# Mutating a helical minibinder against the ATP synthase delta subunit

The target is the delta subunit of the mitochondrial ATP synthase F1 complex, from amniotes: MFRARRLLLRLAARPPLPPPRARGYADPAAGPVPMAFTFASPTQVFYNGANVKQVDVPTLTGSFGILASHVPTLQVLKPGVVTVYAEDGTATKYFVSSGSVTVHADSTVQVLAEEAVTMDMLDLAAAKSNLEKAVSEMAAASDEAAKAEAQIKVEANEALVKALE

The starting design is a 69-residue minibinder: DPAIARILRLMDELSRRHRRAVNGMDNYLRKGIIDREAHDQEVAFFDSGYEARMARYQRILARILARLQ

The predicted pose of the binder on its target:
Amino acid sequence: MFRARRLLLRLAARPPLPPPRARGYADPAAGPVPMAFTFASPTQVFYNGANVKQVDVPTLTGSFGILASHVPTLQVLKPGVVTVYAEDGTATKYFVSSGSVTVHADSTVQVLAEEAVTMDMLDLAAAKSNLEKAVSEMAAASDEAAKAEAQIKVEANEALVKALE
Amino acid sequence: DPAIARILRLMDELSRRHRRAVNGMDNYLRKGIIDREAHDQEVAFFDSGYEARMARYQRILARILARLQ
Repeated sequence: MFRARRLLLRLAARPPLPPPRARGYADPAAGPVPMAFTFASPTQVFYNGANVKQVDVPTLTGSFGILASHVPTLQVLKPGVVTVYAEDGTATKYFVSSGSVTVHADSTVQVLAEEAVTMDMLDLAAAKSNLEKAVSEMAAASDEAAKAEAQIKVEANEALVKALE
Repeated sequence: DPAIARILRLMDELSRRHRRAVNGMDNYLRKGIIDREAHDQEVAFFDSGYEARMARYQRILARILARLQ
């Protein structure tokens, strides 16, 4: 039973709590809030509120660099490369399919992608070979279902080749 | 019919992938990895992509079925 609910009613007009810091620890006396970065796909969390220096994301308007104190924005990801720069300068690259990037006023940044993998799991030669096979399958398709399946493979492998070149 | 079997498989794969995607976002919201605004925004994005692709598959299936009559 919620015994404290009556006390909260008197405070309902108060502003929301500040966002948590990267460690999930709140400190109202601390200086500027660092960039807290979250990056996930439905099956894997790559970063969860981690402090990072910079994130580069592929958007429809071009590559988009995000630093601490970036203005708030929401953009749609296009298939391409996300680069995460750690505070020590280490860069880690990921291929993403589609999704969104959100930058909040409190320097919280979220990249949520439908599919994401580390770039070291990808092979350019294999992606080019798979693209050639998919184009051939589309040209040879005798029904619309086969054409649709081949087109999906063409689009996926074209994005991979573009990202890996 | 091989064409019907193929399109039904594609529709089923799309449905399973979409369900997994939404369940993943629900899980992250429950665990506090993302907030409600981020969850609702991403689920709406997944729903829109799913609906567009499913409608295309349904049109292909309808055309295949029409030719078999």

The site has two parts. One is a set of target strands and loops that includes Pro42, Leu74, Val76, Ser100, Leu112 and Glu114. The other is an acidic, mostly helical stretch from Asp143 to Ile152. The binder spans both with two helices joined by a short loop.

All structures and binding effects described here come from computer prediction, not from experiments. Each round mutates the best design so far and is judged against it.

## Round 1: L10H and I60L

Q: Binder Leu10, in the first helix, rests against target Glu149, while Ile60, in the second, meets target Glu144. What happens with histidine and leucine in their places?

A: The pair is predicted to impair binding severely, and the binder can no longer be placed reliably. Polar histidine may be a poor substitute for leucine, but the two effects cannot be separated.

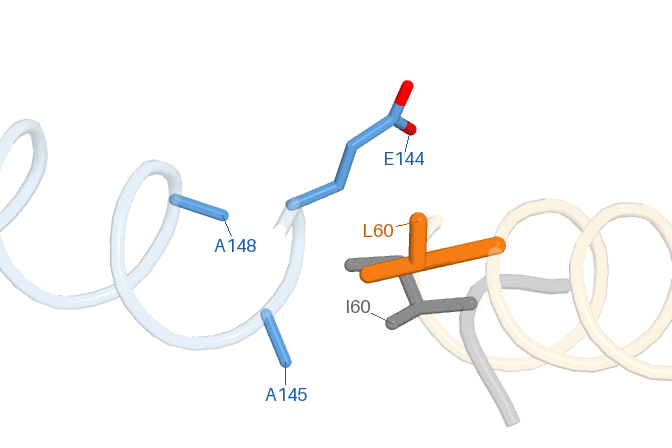
I60L is shown with the old side chain in gray, the new one in orange, and target Glu144, Ala145 and Ala148 in blue. Only one of the repeated predictions is pictured each time, with dashes for its possible hydrogen bonds; some don't hold up in repeat predictions, and the text doesn't count them.

## Round 2: A3M

Q: Binder Ala3, near the start of the first helix, touches target Asp143. How does methionine fare there?

A: The calculation strongly disfavors it. No dependable binding position emerges, so the idea that a long side chain crowds this spot is only an inference.

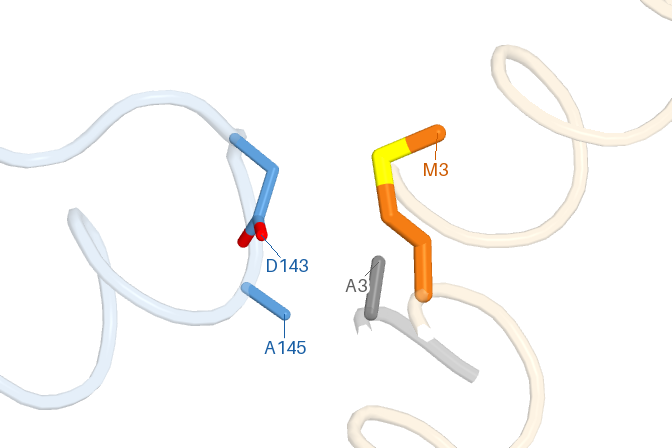
A3M is shown beside target Asp143 and Ala145.

## Round 3: Y28E

Q: Binder Tyr28, late in the first helix, lies against target Ala40, Ser41, Pro42 and Val45 and hydrogen-bonds to the backbone of Ser41, Pro42 and Gln44. What does glutamate do here?

A: The modelled interface deteriorates sharply, leaving the binder's placement uncertain. Glutamate has neither a ring for packing nor a hydroxyl to donate a hydrogen bond, which probably explains the loss.

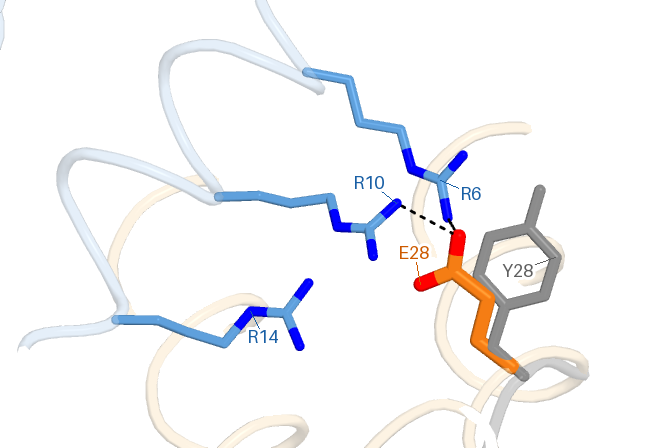
Y28E is shown with target Arg6, Arg10 and Arg14, the old binder overlaid on the new pose.

## Round 4: R6K

Q: In the first helix, binder Arg6 contacts target Ala145 and Ala146 and forms a salt bridge with Glu149. What if lysine supplies the charge?

A: The swap is computed to be highly unfavorable, and it yields no trustworthy complex. Charge alone appears insufficient, perhaps because arginine's reach and flat, branched tip also matter.

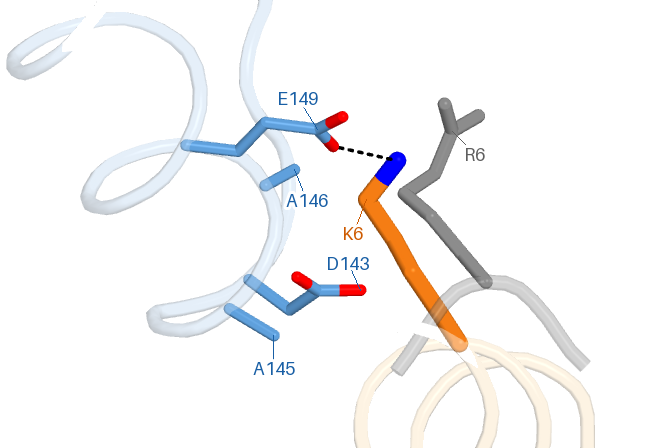
R6K is shown with target Asp143, Ala145, Ala146 and Glu149.

## Round 5: I34S and I64L

Q: Ile34, in the binder's loop, sits on target Leu112, and Ile64, in its second helix, only grazes target Ala145. How do serine and leucine compare?

A: Together they are predicted to be very harmful, with no clear docking arrangement. Losing the hydrophobic contact at position 34 is the likelier cause, though neither mutation is tested alone.

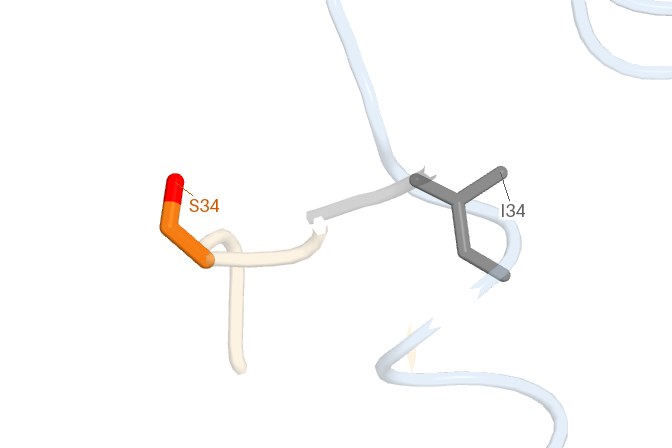
I34S is shown with the old binder overlaid on the new pose and no target residue near enough to draw.

## Round 6: D35L and I60Y

Q: Binder Asp35, in the loop, has no consistent partner on the target, while Ile60 touches target Glu144. What comes of leucine and tyrosine here?

A: The modelled interface deteriorates, so the starting design remains the best design so far. Leu35 meets target His104, Thr108 and Gln110, and its backbone hydrogen-bonds to Gln110. Tyr60 reaches target Glu144, Ala145 and Ala148. These added contacts do not explain the decline.

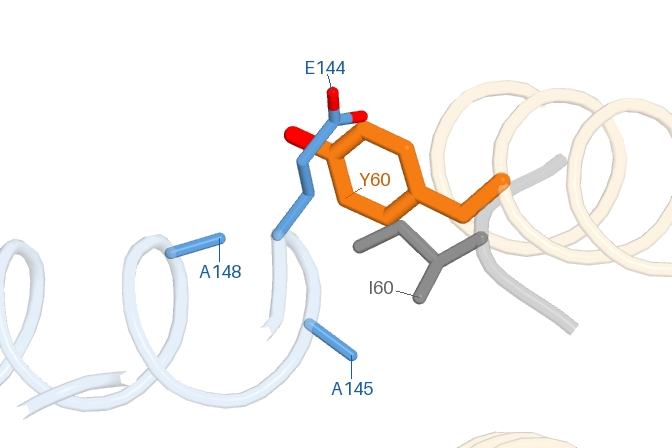
I60Y is shown with target Glu144, Ala145 and Ala148.

## Round 7: Q41A and F46L

Q: In the second helix, binder Gln41 touches target Leu74 and hydrogen-bonds to Thr102, while Phe46 contacts target Pro42 and Glu114. What follows when they shrink to alanine and leucine?

A: The pair is predicted to improve binding, and both mutations are carried forward. Ala41 retains only Leu74, and Leu46 only Glu114. In the binder's loop, however, Ile33 now touches target Val45, and Asp35 hydrogen-bonds to target His104 and Gln110. Smaller side chains may let the loop settle closer, but neither mutation can be credited alone.

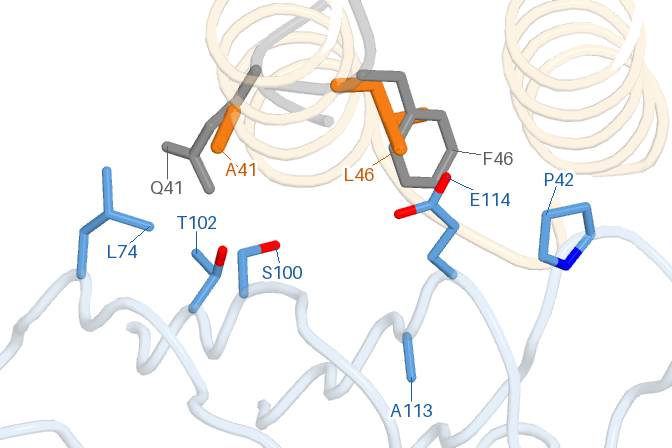
Q41A and F46L are shown among target residues including Pro42, Leu74, Thr102 and Glu114.

## Round 8: R6M and R9Y

Q: Binder Arg6 and Arg9, in the first helix, both form salt bridges with target Glu149, and Arg6 also lies along target Ala145 and Ala146. How do methionine and tyrosine perform?

A: They are strongly disfavored by the calculation, which finds no reliable placement. Neither neutral residue can form a salt bridge, so the loss of charge pairing is a plausible cause.

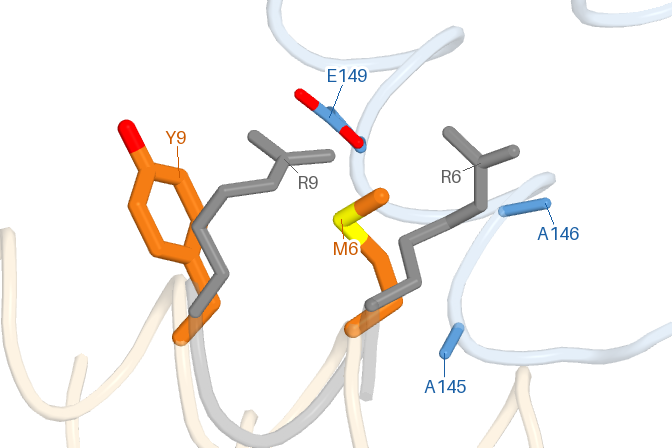
R6M and R9Y are shown with target Ala145, Ala146 and Glu149.

## Round 9: E42Q

Q: Binder Glu42, in the second helix, hydrogen-bonds to the side chain and backbone of target Ser100 and leans on Leu112. What changes when its acid becomes an amide?

A: The mutation is computed to be favorable and joins the best design so far. Gln42 keeps those contacts and adds a hydrogen bond to the Leu112 backbone, while binder Phe45 picks up target Glu114. An amide can both donate and accept hydrogen bonds, and shedding a negative charge near Glu114 may also help.

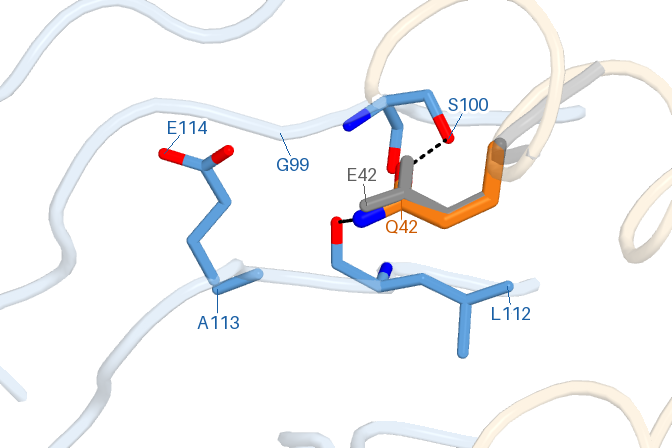
E42Q is shown near target Ser100, Leu112 and Glu114, the old binder overlaid on the new pose.

## Round 10: D47Q

Q: Binder Asp47, in the second helix, makes no lasting contact with the target. Does replacing it with neutral glutamine matter?

A: Predicted binding is essentially unchanged, and the mutation is not kept. Gln47 finds no regular partner either.

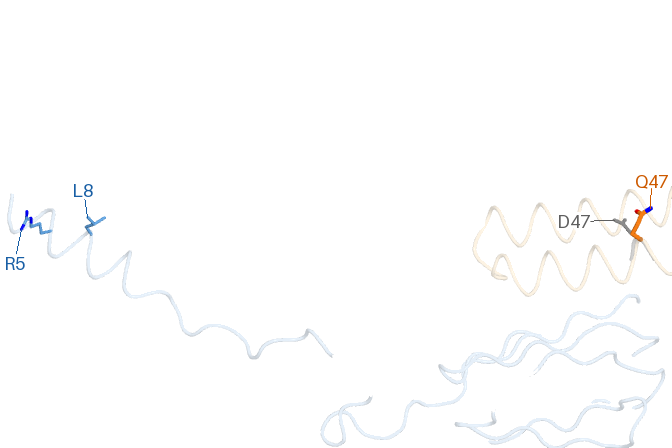
D47Q is shown with target Arg5 and Leu8.

## Round 11: R19M

Q: Binder Arg19, in the first helix, has no persistent target contact. What does methionine bring?

A: It is predicted to be harmless but no better, so arginine stays. The binder shifts position, yet Met19 still does not consistently engage the target.

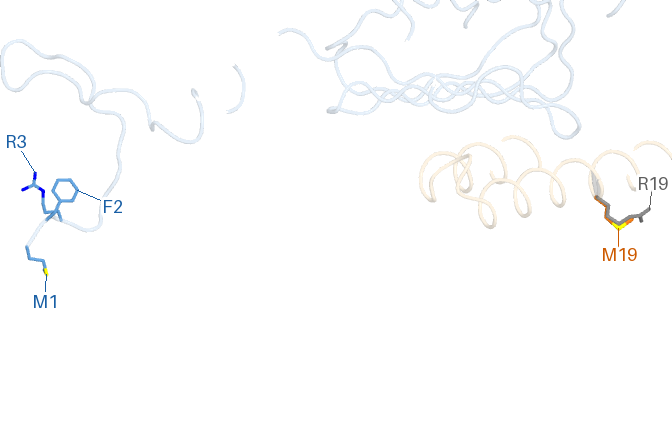
R19M is shown with target Met1, Phe2 and Arg3.

## Round 12: Y28F and R36G

Q: Binder Tyr28 both packs and hydrogen-bonds around target Pro42, while Arg36, opening the second helix, just brushes target Arg14. What is the effect of phenylalanine and glycine?

A: The combination is predicted to impair binding and is dropped. Phe28 keeps the ring contacts but loses the hydrogen bonds, and binder Asp35 loses its backbone bond to target Gln110. The missing hydroxyl is a likely contributor, although glycine could also loosen the helix.

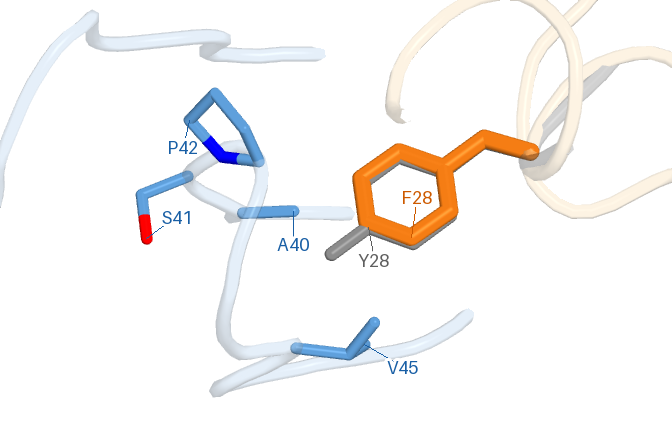
Y28F is shown with target Ala40, Ser41, Pro42 and Val45, the old binder overlaid on the new pose.

## Round 13: R19F

Q: What if binder Arg19, which lacks a regular target partner, becomes an aromatic phenylalanine?

A: The calculation rates the two about equally, and arginine is retained. Like methionine, Phe19 forms no stable contact, suggesting that this position contributes little to the interface.

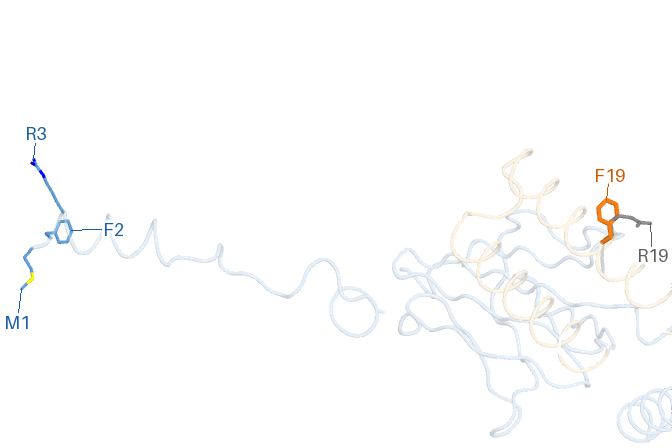
R19F is shown with target Met1, Phe2 and Arg3.

## Round 14: D47E

Q: Binder Asp47 has no settled contact with the target. How does the longer glutamate, with the same charge, compare?

A: The change is computed to be neutral and is set aside. Glu47 gains no lasting contact, so neither length nor charge seems important here.

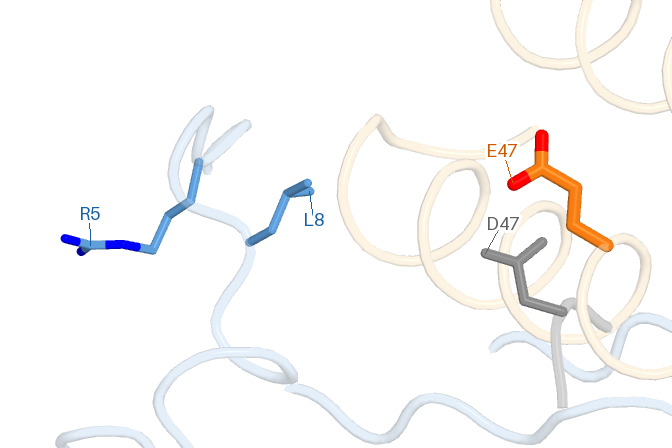
D47E is shown with target Arg5 and Leu8.

## Round 15: S15E

Q: Binder Ser15, midway along the first helix, does not regularly touch the target. What does a negative charge do there?

A: The modelled interface is about as good as before, and serine stays. Glu15 likewise has no consistent partner, which probably explains the lack of effect.

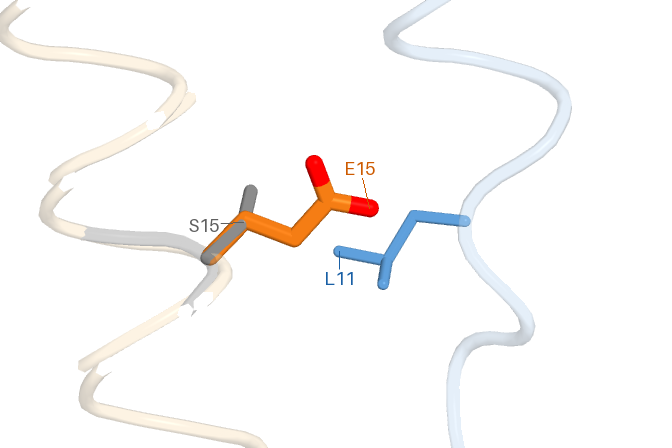
S15E is shown with target Leu11, the old binder overlaid on the new pose.

## Round 16: F45V

Q: Binder Phe45, in the second helix, covers target Val76, Ser98, Gly99 and Glu114. What happens when valine replaces the ring?

A: The mutation is predicted to be helpful and is kept. Val45 touches only Val76 and Gly99, and binder Gln42 loses its hydrogen bond to the backbone of target Leu112. The contacts do not account for the gain, though a compact side chain may sit more easily against these strands.

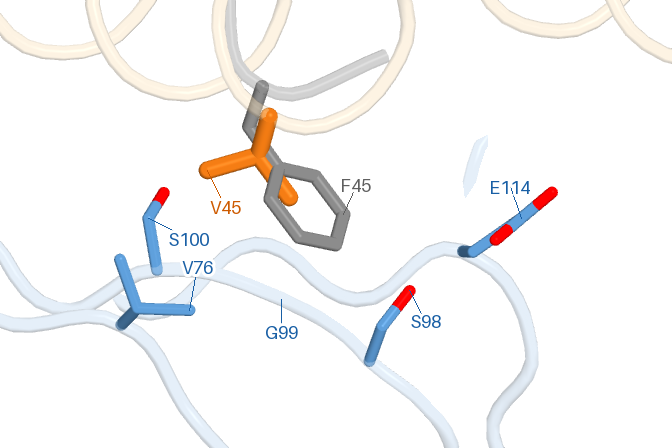
F45V is shown with target Val76, Ser98, Gly99, Ser100 and Glu114.

## The design with Q41A, E42Q, F45V and F46L

The overall best design has a confidently modelled interface and is predicted to bind far better than the start: DPAIARILRLMDELSRRHRRAVNGMDNYLRKGIIDREAHDAQVAVLDSGYEARMARYQRILARILARLQ

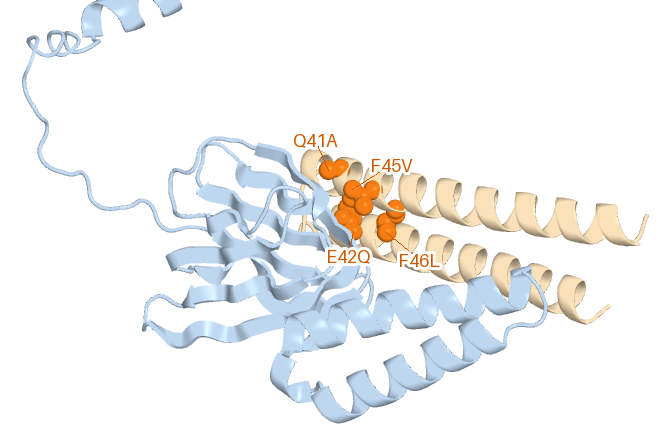
The whole complex is shown with the target in pale blue, the binder in pale orange, and the side chains that differ from the start as orange spheres.

## What this target wants from a binder

Along the target's acidic helix, the predictions favor binder arginines at positions 6 and 9 facing Glu149, with a small alanine at 3. Methionine at 3 and even lysine at 6 are strongly disfavored. Binder Leu10 and Ile60 also look worth keeping, although they, like Arg9, are changed only in pairs.

Around target Pro42, the predictions favor tyrosine at binder position 28, apparently for both its ring and its hydroxyl. In the binder's loop, the best design has hydrophobic Ile34 on target Leu112 and polar Asp35 bonding to target His104 and Gln110.

Against the target's strands, the calculation prefers neutral glutamine to glutamate at binder position 42, valine to phenylalanine at 45, and the compact pair of Ala41 and Leu46. The substitutions tried at binder positions 15, 19 and 47 make little predicted difference. Overall, the predictions favor preserving the arginine and tyrosine anchors while avoiding bulky rings where the second helix meets the strands.